# A minibinder against a Sphingopyxis response regulator

The starting design was a 66-residue helical minibinder set against a response regulator from an unclassified Sphingopyxis (the sequence may be one domain of the protein). All structures and outcomes here are model predictions, untested by experiment.

Target: MKRRILIIEDDPLIGLMLEELIEALGYASAGVVQRVETALDRVRVCDFDAVIIDVHLADGETSGPIAAALNAAAIPFLVSTGGFVKTPLPAWDGHPVLLKPFTRESLEAALENIGLTASQNSAATPADTASADQAPRSPAAG

Starting binder: QRFSFSEEELLRFAKFYFLMNMGEPPSDEDAEEFMRILEENKEKKYSYKEILRLFRELVEERRRRQ

Binder helices 1 and 3 formed the interface. On helix 1, F13, F16, Y17, L19 and M20 covered the target's helical residues L13, I14, M17 and L21 and its K100–T103 loop. On helix 3, Y48, K49, I51 and L52 lay along target P12, L13, L16 and M17. The target's E20 made a hydrogen bond with binder Y17 and a salt bridge with binder R56.

Each variant was made from the running best and compared with it. Residues below are the binder's unless marked as the target's.

## F13R and I51V

F13R with I51V came out ahead in the prediction. On helix 1, arginine gave up the phenylalanine's contact with target M17, kept target L13 and I14, and added a salt bridge to target D11. Its long stem and charged tip plausibly suited this acidic edge of a hydrophobic patch. On helix 3, V51 touched target L13 as isoleucine had. Both mutations were carried forward.

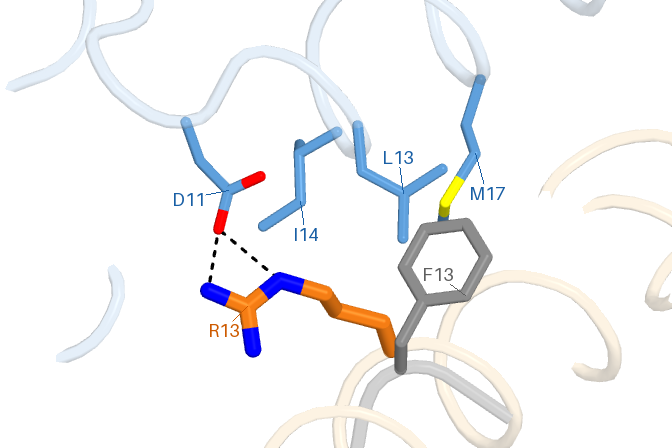
F13R beside target D11, L13, I14 and M17, with the old side chain gray, the new one orange and the target's residues blue. Throughout, dashed lines are the polar contacts of just the one model drawn; the text goes by what most predictions agree on, which may be fewer bonds.

## R13K, Y48A and R56D

Together, R13K, Y48A and R56D gave a predicted loss. Lysine preserved the salt bridge to target D11, and alanine still reached target P12 and L13. D56, however, put a negative charge beside target E20 in place of a salt bridge. Repulsion was a likely contributor, though it was not isolated.

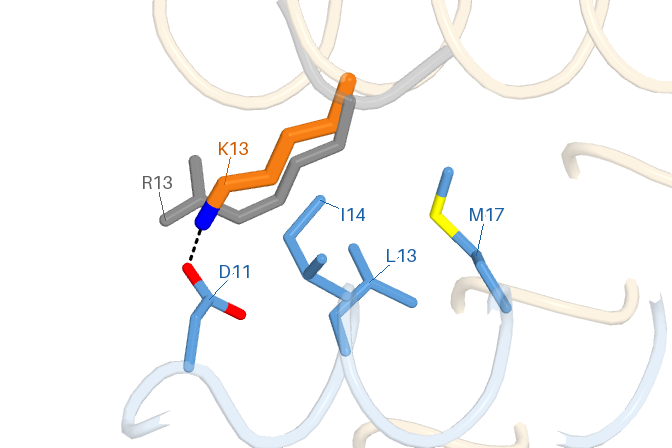
R13K with target D11, L13, I14 and M17.

## F55M

F55M was predicted to be harmless, with no real gain either. Methionine at this helix 3 position met target L13 and M17 just as phenylalanine had, suggesting that the ring was dispensable. F55 stayed.

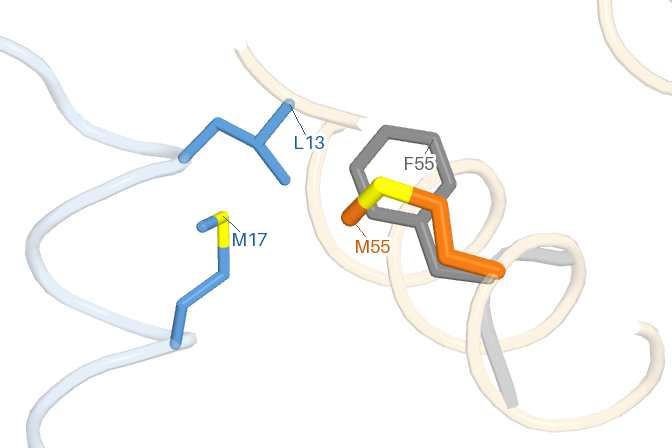
F55M against target L13 and M17.

## L19V

Predicted affinity increased with L19V. Leucine had touched target P101 and F102, and valine reached T103 as well. The binder repositioned, and M20 gained a backbone-to-backbone hydrogen bond with target R104. The shorter side chain may have let the end of helix 1 settle against the target loop. This variant became the running best.

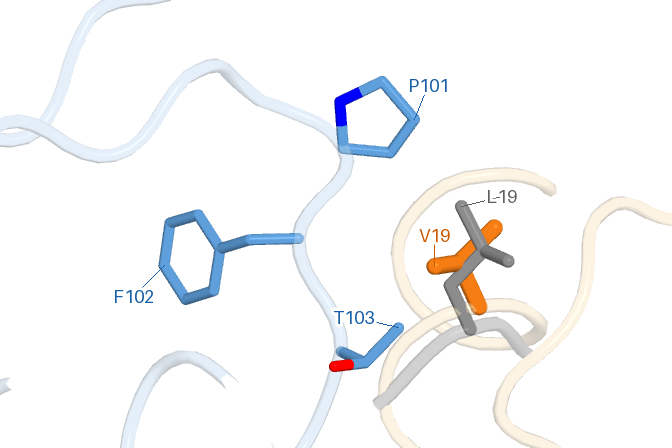
L19V at target P101, F102 and T103.

## R13M, F16L and V19L

The combination of R13M, F16L and V19L fell far behind in the prediction. Methionine could not form the salt bridge to target D11. F16 had spanned target I14, M17 and K100–F102, but in the altered placement L16 and L19 each touched only target P101. Helix 1 had apparently lost both a charge pair and much of its hydrophobic hold.

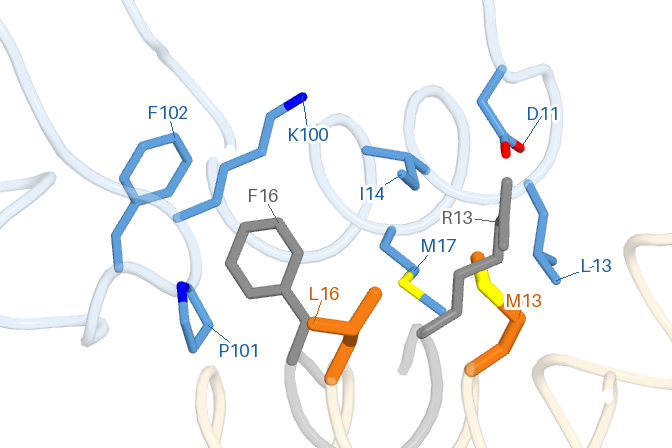
R13M and F16L with target D11, L13, I14, M17 and K100–F102.

## R13E, F16L and K49R

R13E, F16L and K49R were computed to be unfavorable as a set. Glutamate placed like charge near target D11, and L16 retained only target I14 and P101. The binder moved, taking V19 away from target F102 and T103. On helix 3, R49 lay more fully against target L16 than lysine had, evidently too little to compensate.

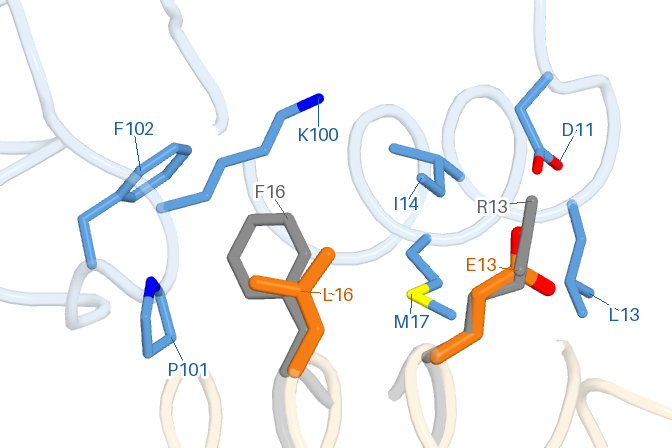
F16L and R13E with target D11, L13, I14, M17 and K100–F102.

## R56N

R56N alone produced a predicted loss. The short, neutral asparagine made no lasting target contact, and the binder sat differently. Since no repelling charge was introduced, the salt bridge to target E20 appeared valuable in itself.

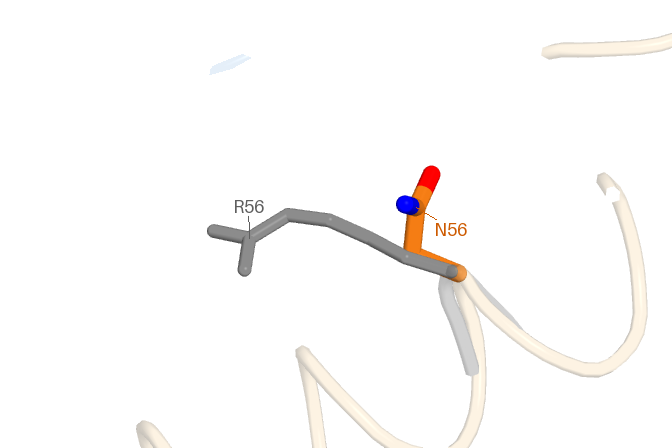
R56N, with the old binder laid onto the new pose and no target residue near enough to draw.

## L52F

Predicted affinity decreased with L52F. Phenylalanine touched the same target residues as leucine, L16, M17 and E20, so the contacts did not explain the result. The binder did shift, perhaps because the ring needed more room between helix 3 and the target.

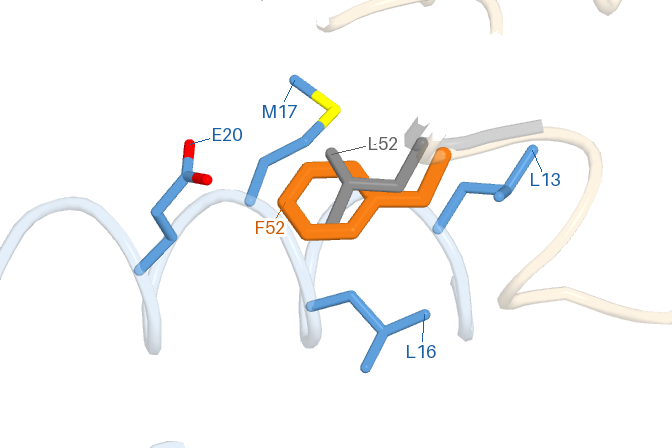
L52F facing target L13, L16, M17 and E20.

## L52W

L52W brought a large predicted loss. The complex could not be placed reliably, so there were no new contacts to interpret. Following phenylalanine, the still bulkier tryptophan strengthened the inference that space against target L16, M17 and E20 was limited.

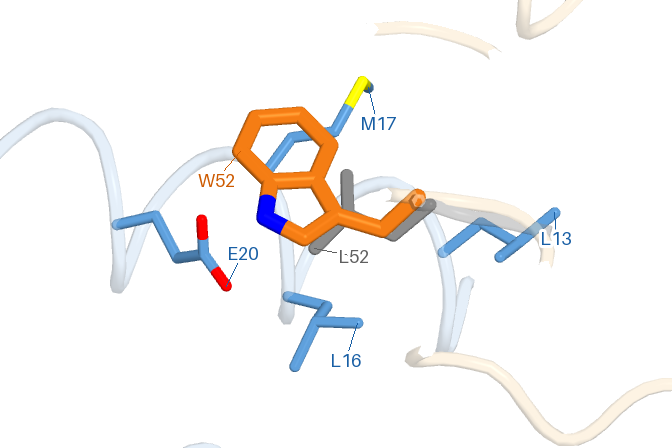
L52W with target L13, L16, M17 and E20.

## F16W, V19Y and Y48W

The variant carrying F16W, V19Y and Y48W came out behind in the prediction. All three larger residues kept their target partners, and W16 added a hydrogen bond to the backbone of target F102. However, the binder moved, M20 lost target M17 and L18, and F55 lost target M17. The added bulk may have disturbed packing elsewhere.

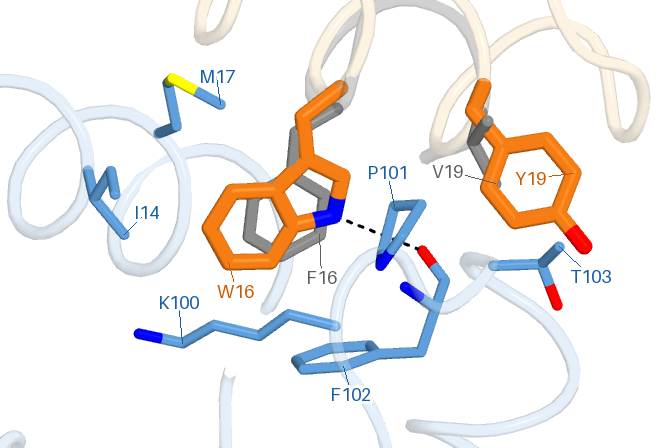
F16W and V19Y with target I14, M17 and K100–T103.

## F55L

F55L left predicted affinity essentially unchanged. Leucine lost target L13 and only grazed target M17, which also slipped away from F16 as the binder moved. Position 55 again looked tolerant, and the running best kept phenylalanine.

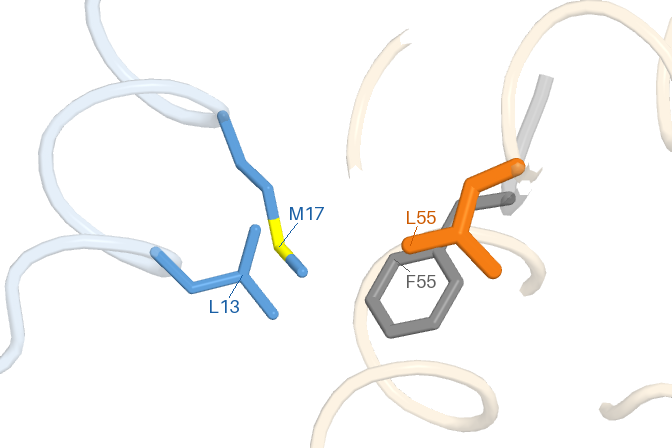
F55L near target L13 and M17.

## V51I

Restoring isoleucine with V51I made little difference in the prediction. Either residue touched target L13, which suggested that the earlier gain from F13R and I51V came mainly from the arginine. V51 was retained.

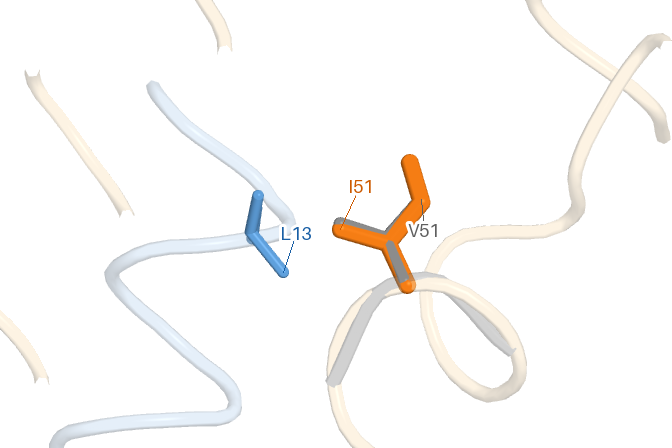
V51I beside target L13.

## Y48L, K49L and V51L

Y48L, K49L and V51L together were computed to be strongly unfavorable. With the binder displaced, L48 kept target L13 but lost P12, L49 only brushed target L16 and M17, and L51 had no persistent partner. Extra leucines apparently could not replace the original fit of helix 3, though no single mutation could be blamed.

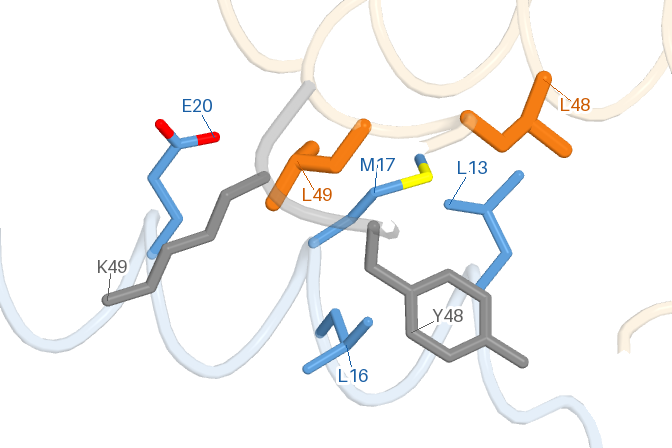
Y48L and K49L with target L13, L16, M17 and E20, the old binder laid onto the new pose.

## Y17M

Y17M was predicted to be very harmful. Tyrosine on helix 1 had rested against target M17 and E20 while hydrogen bonding to the latter. Methionine has neither the ring nor the hydroxyl, and no dependable binding arrangement emerged. Either feature, or both, may have mattered.

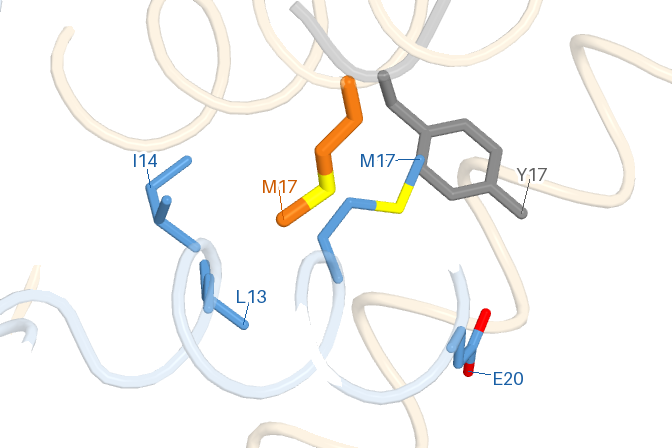
Y17M with target L13, I14, M17 and E20.

## F16M and E24R

Predicted affinity fell with F16M and E24R. M16 held target I14, M17 and P101 but lost K100 and F102. As the binder adjusted, R13 lost target I14 and V19 lost target F102 and T103. Loop position 24 had no stable target contact with either charge, making the missing ring the likelier cause.

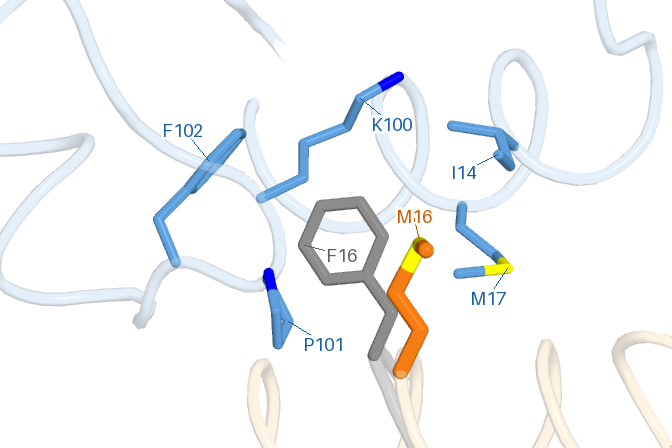
F16M among target I14, M17 and K100–F102.

## F3Y, F5Y and A31V

F3Y, F5Y and A31V combined for a predicted gain. F5, in the N-terminal loop, had made no consistent target contact. In the new placement, Y5 lay against target D11 and L13 and hydrogen bonded to D11. Positions 3 (same loop) and 31 (helix 2) remained outside the interface. The new hydroxyl offered a plausible explanation, but it was not tried alone. All three mutations entered the running best.

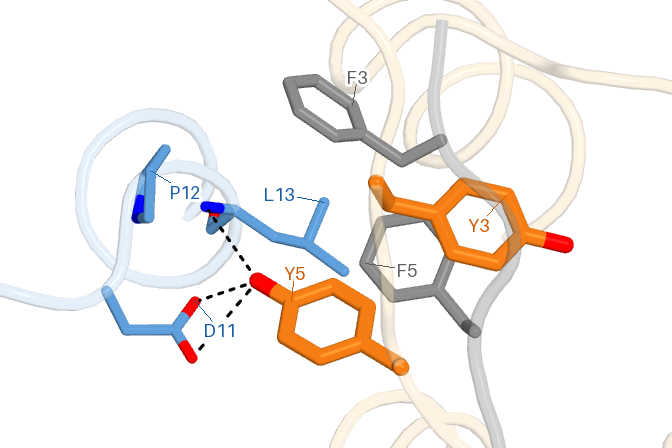
F5Y and F3Y with target D11, P12 and L13.

## L52F and R56E

Pairing L52F with R56E was computed to be highly unfavorable. F52 kept the leucine's target partners, while E56 replaced the salt bridge with like charge next to target E20. The predicted loss exceeded that of L52F alone in the earlier background, consistent with repulsion adding to crowding.

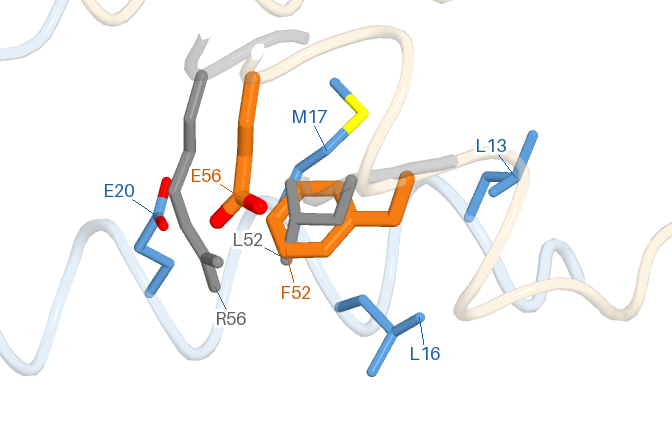
L52F and R56E with target L13, L16, M17 and E20.

## L10A, R13M and L52A

Predicted affinity dropped sharply with L10A, R13M and L52A. The modelled placement was too uncertain to read. L10, on helix 1, had only skimmed target L13, so the likelier costs were the charge that paired with target D11 and the leucine that covered target L16, M17 and E20.

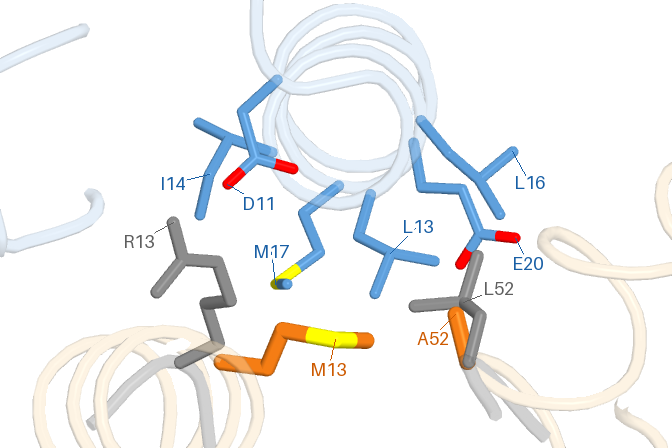
R13M and L52A with target D11, L13, I14, L16, M17 and E20.

## F16Y, V19T and F55L

F16Y, V19T and F55L came out about level in the prediction. Y16 kept target I14, K100 and P101 but lost M17 and F102, T19 touched only target P101, and L55 made marginal contacts. Meanwhile, R13 picked up target M17 and M20 gained target F102, possibly compensating. The similar shapes at 16 and 19 may have eased this exchange. None of the mutations was kept.

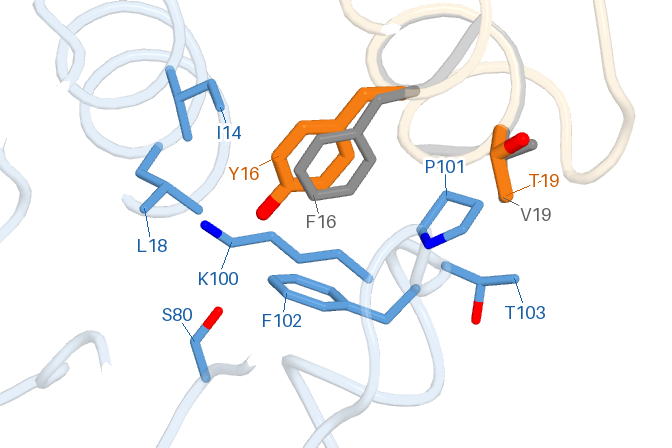
F16Y and V19T with target I14, L18, S80 and K100–T103.

## The final design

The best design overall carried F3Y, F5Y, F13R, L19V, A31V and I51V. It came out far ahead of the start in the prediction, with a confidently modelled interface.

Final binder: QRYSYSEEELLRRAKFYFVMNMGEPPSDEDVEEFMRILEENKEKKYSYKEVLRLFRELVEERRRRQ

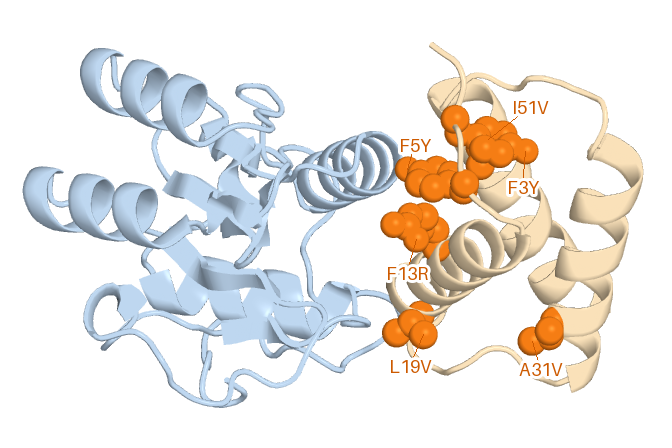
The final complex, with the target pale blue, the binder pale orange and side chains that differ from the start as orange spheres.

## What this target wants

The predictions favored a closely fitted hydrophobic center over target L13, I14, L16 and M17, with polar partners for the two flanking acids. Target D11 was served by R13 and probably Y5, and target E20 by Y17 and R56. Replacing Y17 or R56 alone lowered predicted affinity, and every variant with an acid at 13 or 56 fell behind.

Along the target's K100–T103 loop, the predictions favored phenylalanine at 16 and a small branched residue such as valine at 19. Tyrosine and threonine were tolerated there in one combined variant, whereas variants with leucine, methionine or tryptophan at 16 all lost ground. M20, never mutated, supplied hydrophobic contacts and a backbone hydrogen bond to target R104.

On helix 3, positions 51 and 55 accepted conservative hydrophobic swaps. The predictions favored keeping leucine at 52, avoiding aromatic bulk there, and leaving Y48 and K49 in place, although those two were only changed alongside other residues.